A minibinder against a cyclic nucleotide-binding domain

The starting design was a three-helix minibinder of 64 residues, modelled against a cyclic nucleotide-binding domain-containing protein from Chytriomycetaceae. All structures, and the effect of every mutation, were computed rather than measured.

Target sequence: MNESLRMEIAAHNCKELIQKVNFLRREANDGRDELFVGRIATVLIACYFVPGDVIITQGEYFILSGTVDIIVNGNHVVSFNDGAFFGEVALIANIPRTATVQASSSCSMYRLTRPDFMRILTEFEDVKQRIDVIYNERMAKVKLEEEARKLAAGTAVIS

Starting binder sequence: SQKERLLAVVRAVLRAMARGDREEARRRFRELRRLFEEYEAEGASEEIRDLYRFARNMYFFFMP

Co-folded model of the target and the binder:
Amino acid sequence: MNESLRMEIAAHNCKELIQKVNFLRREANDGRDELFVGRIATVLIACYFVPGDVIITQGEYFILSGTVDIIVNGNHVVSFNDGAFFGEVALIANIPRTATVQASSSCSMYRLTRPDFMRILTEFEDVKQRIDVIYNERMAKVKLEEEARKLAAGTAVIS
Amino acid sequence: SQKERLLAVVRAVLRAMARGDREEARRRFRELRRLFEEYEAEGASEEIRDLYRFARNMYFFFMP
């Protein structure tokens, strides 16, 4: 395969992906947007699945085409399709260990591993800071929700 | 059953989020919370807890 053509296709898909994934957007106006795209495109791993395949969530997966089902303790809860993402960086969404991700169609995806992603983030402080802020805000909301729920439950018992 | 009722509300939250209906998603999440509190008081199974936690985490991830 022509290496230059493969990189051009990956770069195009990476630009589309970055526009759709809020925590990957550049906020610094430092002229390095194309470098960022190039870094990500270099480490994207093309993945293909057929209906019935179980997907082991290691890293982040971005669906180019196809549908996956999220199954929690044997119960289908939601499906993702073209343009969606899921995985370890979606840890803000916290897919539980008992969840199964299963292709329900033929799927074409990109995978971004955590070591590769963390390495790239050392070069792009604005993206790293955005991810840290989002993670901390989302975790704080979850903690406050659970504290409020536990307090309400304790009050009901007392009453 | 408790599972079937909770699962229906979980799906309702996620459907509303998928179509961008923030007010419906918020309303359905409040319903989910209330229903889970009821089941937790009755000794919710790990299955029930997993369904709730998944929906809660999805809600806070996609409702910034």

Binder helix 1 lay along a target strand, from N75 to V78, while binder helix 2 faced E145 and R149 on a target helix. Binder helix 3 spanned both regions, placing its F54 among target I70, V72, V77, V78 and P96, and its F60 and F61 against the target helix. Each mutant below carried one mutation in the binder and was compared with the incumbent, the best design up to that point.

1. The mutation R to F at position 53, in helix 3, had a positive predicted effect. The arginine had made no steady target contact, and the phenylalanine only grazed target E146 and R149. Elsewhere, binder K3 gained a hydrogen bond to target N75, while binder Y52 lost one to target E146. Removing a positive charge near target R149 may have helped, though the contacts offered no clear explanation. This mutant became the incumbent.

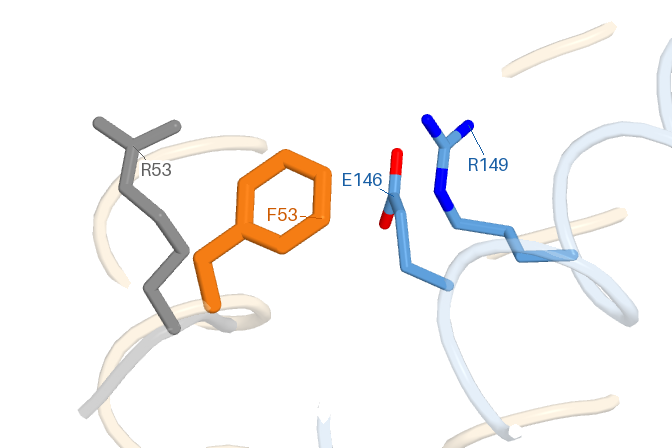
R to F at position 53, with the old side chain gray, the new one orange, and target E146 and R149 blue. Here and below, any dashes link polar atoms that lie close in one sampled model; the discussion ignores those that don't recur across predictions.

2. With K to G at position 3, in helix 1, the mutant came out behind in the prediction. The lysine's hydrogen bond to target N75 disappeared, the binder shifted, and binder E47 lost its contacts with target N73 and N75. The lysine probably helped position this end of the binder, and glycine may also have loosened the helix. The incumbent kept K3.

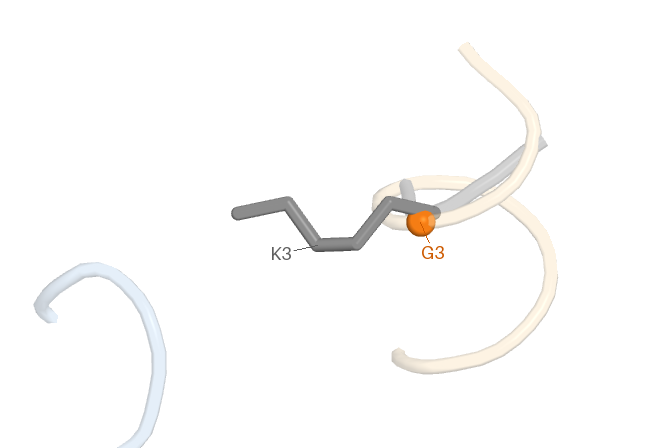
K to G at position 3, with the old binder laid onto the new pose and no target residue near enough to draw.

3. Changing F to E at position 61, at the end of helix 3, had a negative predicted effect. The ring had rested against target A93 and R138; glutamate touched target V89, I92 and R138 and kept the backbone hydrogen bond to R138. A likely cost was placing a charge in largely nonpolar surroundings, where it would be partly cut off from water. The mutation was dropped.

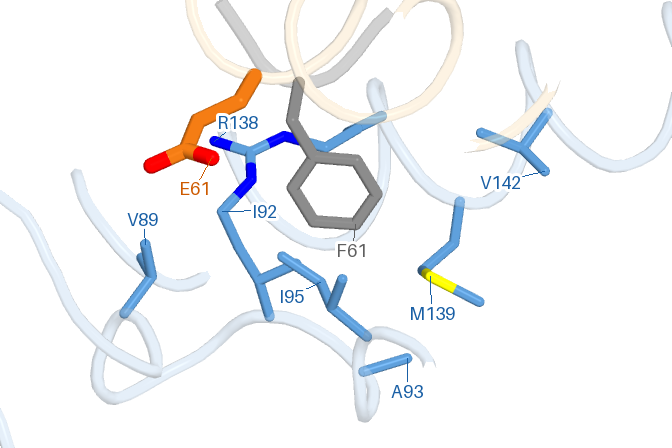
F to E at position 61, among target residues including V89, I92, A93 and R138.

4. The mutant with F to D at position 36, in helix 2, finished about level with the incumbent. Like the ring, aspartate lay against target R149, and it added a salt bridge there. Meanwhile, the salt bridge to target E145 passed from binder R33 to binder R56. These gains and losses may have cancelled, and F36 was retained.

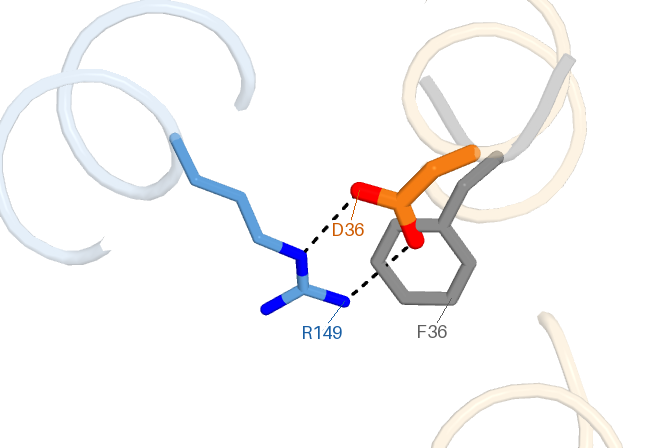
F to D at position 36, beside target R149.

5. For F to E at position 60, in helix 3, the predicted effect was negative. Phenylalanine had covered target K141, V142 and E145, whereas glutamate made only a salt bridge to K141. The binder shifted, and its R33 and F36 lost their contacts with the target helix. One ion pair apparently could not replace a ring lying across a valine and the carbon stems of two charged side chains. F60 stayed.

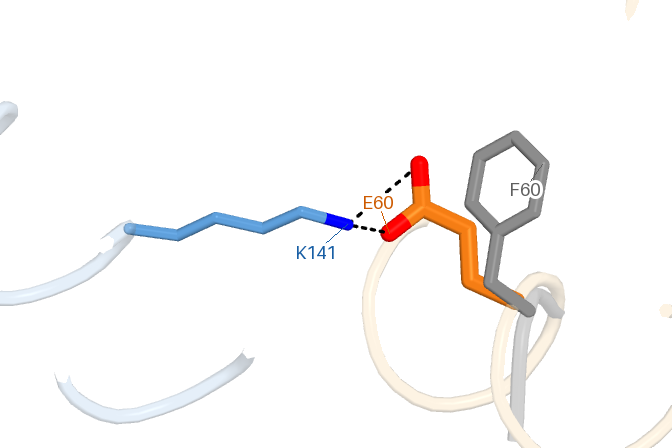
F to E at position 60, beside target K141, with the old binder laid onto the new pose.

6. The mutation F to L at position 54, in helix 3, left the mutant far behind in the prediction. The ring had fitted among target I70, V72, V77, P96 and A99, but leucine only brushed I70 and V72. Binder K3 and E47 also lost their hydrogen bonds to target N75. Although hydrophobic, leucine seemed too short to fill this pocket, and it was not adopted.

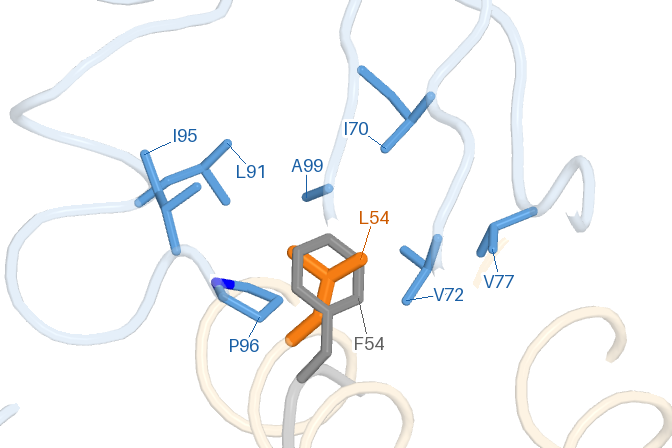
F to L at position 54, among target residues including I70, V72, V77, P96 and A99.

7. Changing E to Q at position 46, early in helix 3, made little difference to the prediction. Both side chains only skimmed target N73, which suggested that the charge mattered little at this edge of the interface. The incumbent was unchanged.

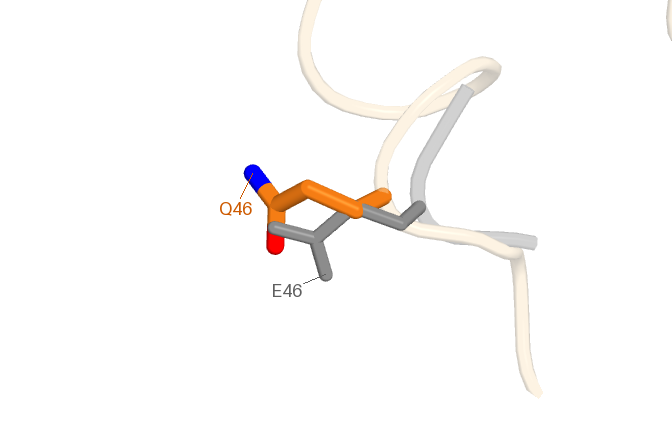
E to Q at position 46, with no target residue near enough to draw.

8. With A to L at position 18, in helix 1, the mutant came out ahead in the prediction. Alanine had made no lasting contact, whereas leucine reached target V78 and F80. The longer side chain probably helped by covering more of the strand's hydrophobic surface, even though binder R33 and F60 lost some packing against the target helix. The new incumbent carried both L18 and F53.

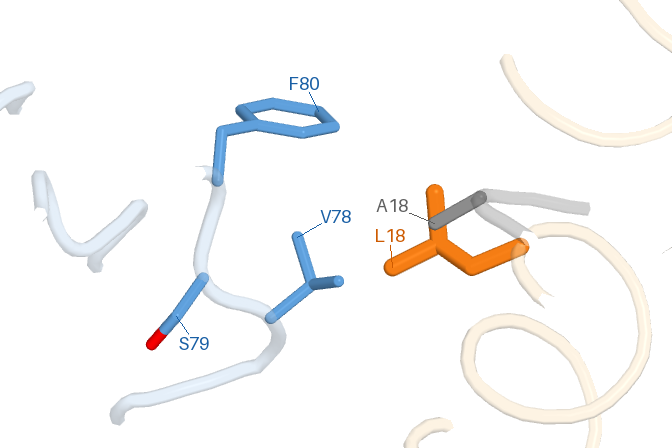
A to L at position 18, beside target V78, S79 and F80.

9. A negative predicted effect followed from R to A at position 33, in helix 2. Arginine had formed a salt bridge with target E145, and alanine, short and uncharged, made no steady contact. Since no other contacts changed, the missing ion pair was the likely cause. R33 was kept.

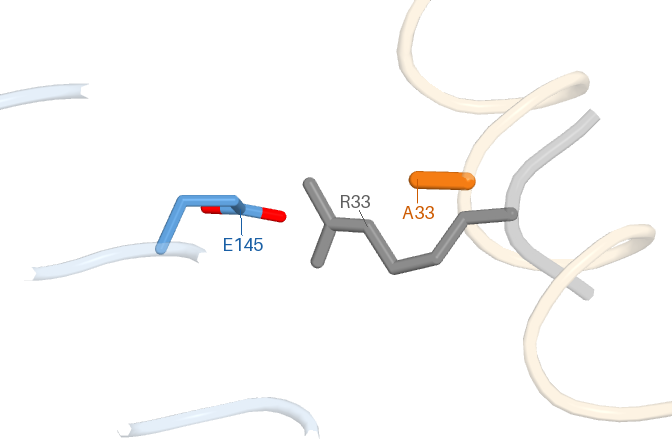
R to A at position 33, opposite target E145.

10. The mutation F to Y at position 61 was roughly neutral in the prediction. Tyrosine preserved the packing and backbone hydrogen bond with target R138 and exchanged contacts with target I92 and A93 for one with A90. The site appeared to accept either aromatic ring, with no evident benefit from the hydroxyl. The incumbent retained F61.

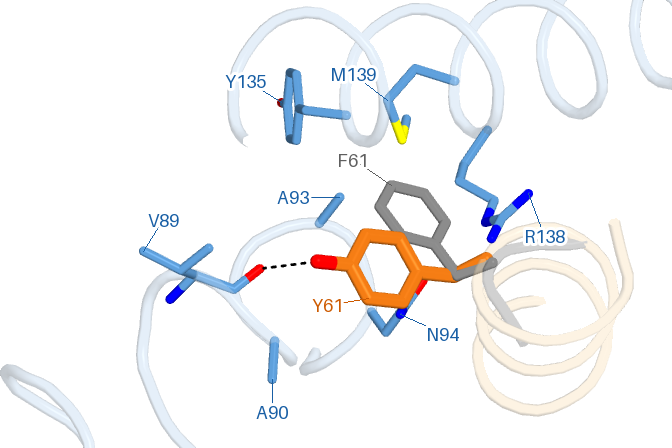
F to Y at position 61, among target residues including A90, A93, Y135 and R138.

11. After R to Q at position 11, in helix 1, the prediction stayed about the same. Both residues lay against target V77 and formed a hydrogen bond to the backbone of target H76. Such a bond needs no formal charge, which may explain why an amide served equally well. The mutation was not carried forward.

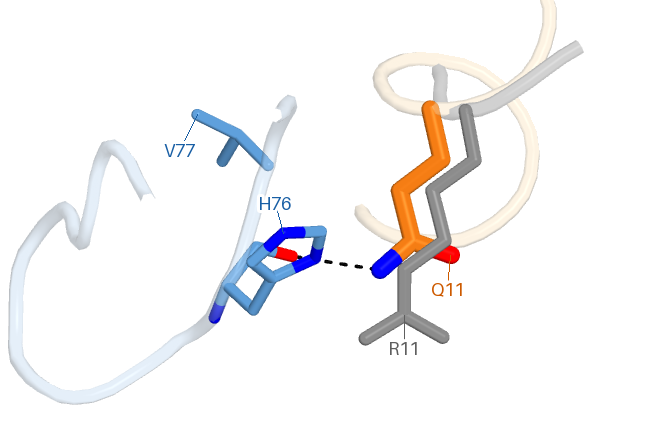
R to Q at position 11, beside target H76 and V77.

12. The predicted effect of N to H at position 57, in helix 3, was positive. Asparagine had made only glancing contact with target V142. Histidine formed a hydrogen bond to the backbone of target N94 and rested against P96, while binder R33 and F60 regained packing on target E145 and V142, respectively. A ring that was both flat and polar plausibly suited a loop offering a proline next to an accessible backbone. H57 joined L18 and F53 in the incumbent.

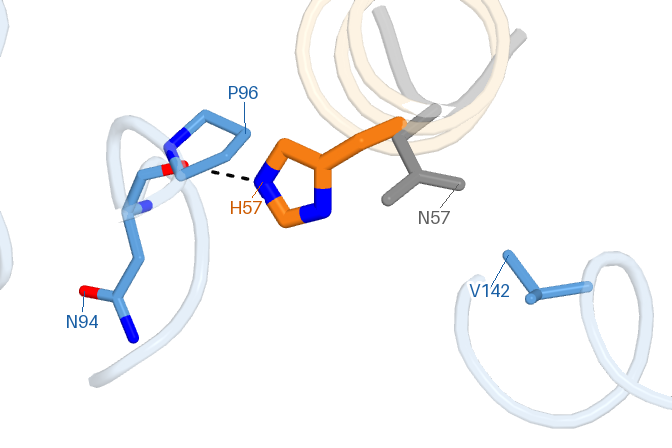
N to H at position 57, with target N94, P96 and V142.

13. The mutant with L to M at position 14, in helix 1, roughly matched the incumbent. Leucine had touched target V77 and V78, while methionine touched only V78. The position seemed to tolerate some variation in hydrophobic shape, and L14 remained.

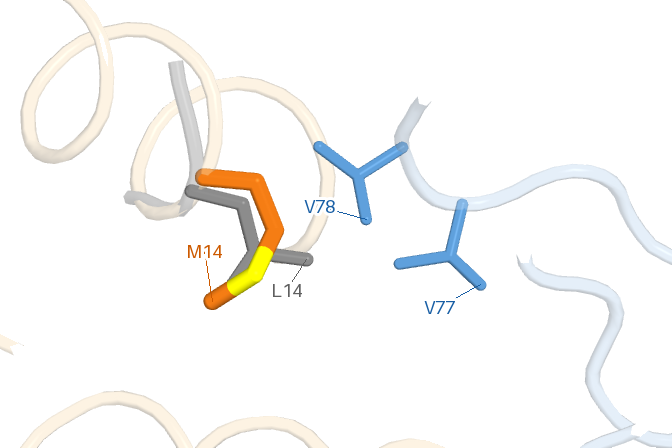
L to M at position 14, beside target V77 and V78.

14. Changing F to M at position 54 put the mutant behind in the prediction. Methionine still reached target V72, V77 and P96 but lost I70 and A99. The setback was smaller than leucine's had been on an earlier incumbent, perhaps because a longer, flexible chain filled more of the pocket. Neither appeared to reproduce the broad surface of the ring, and F54 stayed.

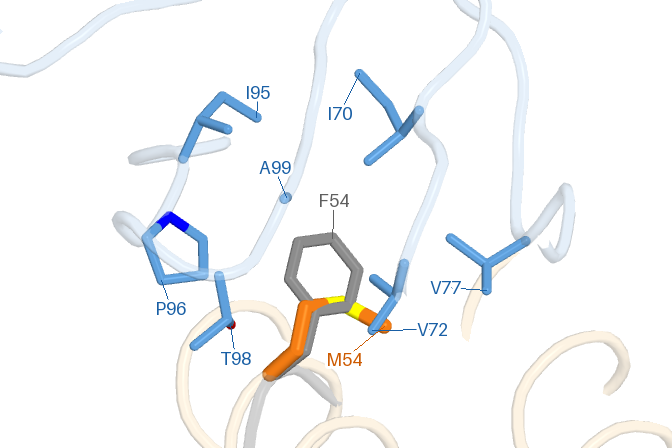
F to M at position 54, among target residues including I70, V72, V77, P96 and A99.

15. The mutation R to Q at position 11, now made in the incumbent carrying H57, again had no appreciable predicted effect. The hydrogen bond to the target H76 backbone and the contact with target V77 both persisted, supporting the inference that the charge was dispensable. R11 was left in place.

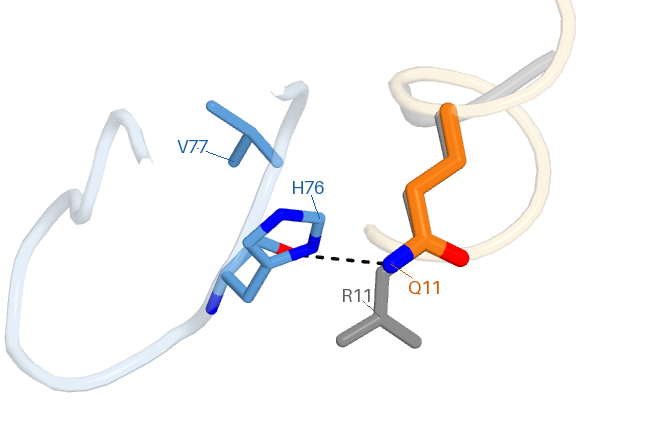
R to Q at position 11, shown with target H76 and V77.

16. With F to L at position 61, the predicted effect was negative. In this incumbent the ring had contacted target I92, Y135, R138, M139 and V142. Leucine kept the backbone hydrogen bond to target R138 but packed only against V89 and R138. Together with the glutamate and tyrosine mutants, this suggested that the site favored a large aromatic side chain over hydrophobicity alone. The mutation was set aside.

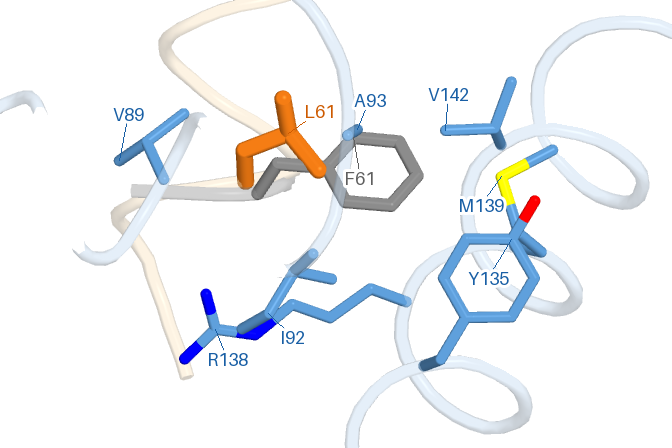
F to L at position 61, among target residues including V89, I92, Y135, R138, M139 and V142.

17. The mutant with R to K at position 33 came out about even in the prediction. Lysine maintained both the packing and the salt bridge with target E145. Since alanine had fallen behind here, a long, positively charged side chain seemed to be what mattered. The incumbent kept its arginine.

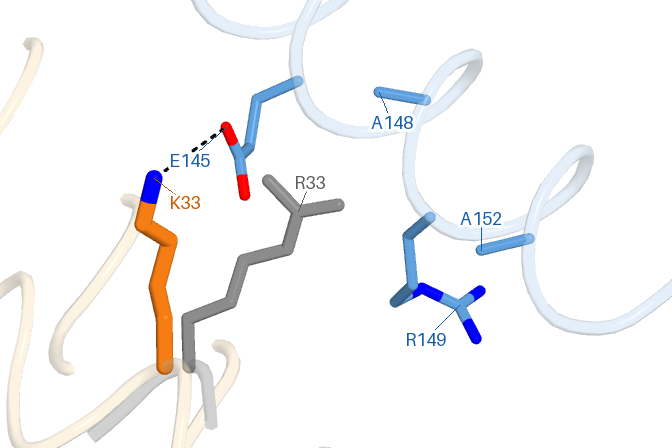
R to K at position 33, with target E145, A148, R149 and A152.

The best design overall was mutant 12, which combined A to L at position 18, R to F at position 53 and N to H at position 57. It came out far ahead of the starting design in the prediction, and its interface was modelled with confidence.

Final binder sequence: SQKERLLAVVRAVLRAMLRGDREEARRRFRELRRLFEEYEAEGASEEIRDLYFFARHMYFFFMP

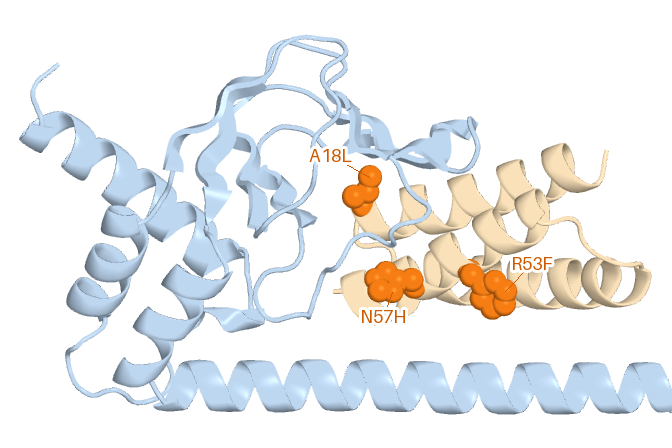
The final complex, with the target pale blue, the binder pale orange, and side chains that differ from the start as orange spheres.

Against this target, the predictions favored a binder anchored by aromatic rings on helix 3: F54 in the pocket around target I70, V72 and P96, F60 across target K141, V142 and E145, and F or Y at position 61 beside target R138. They also favored histidine at binder position 57 to meet the target loop, leucine at 18 to reach target V78 and F80, and phenylalanine over arginine at 53, for less certain reasons. Polar support came from binder K3 near target N75 and from R or K at position 33 opposite target E145.

Binder positions 11, 14, 36 and 46 each tolerated the one alternative tried. The changes to avoid, according to the predictions, were replacing the rings at 54 or 61 with aliphatic chains, putting glutamate at 60 or 61, and cutting back the side chains at 3 or 33 until they no longer reached the target.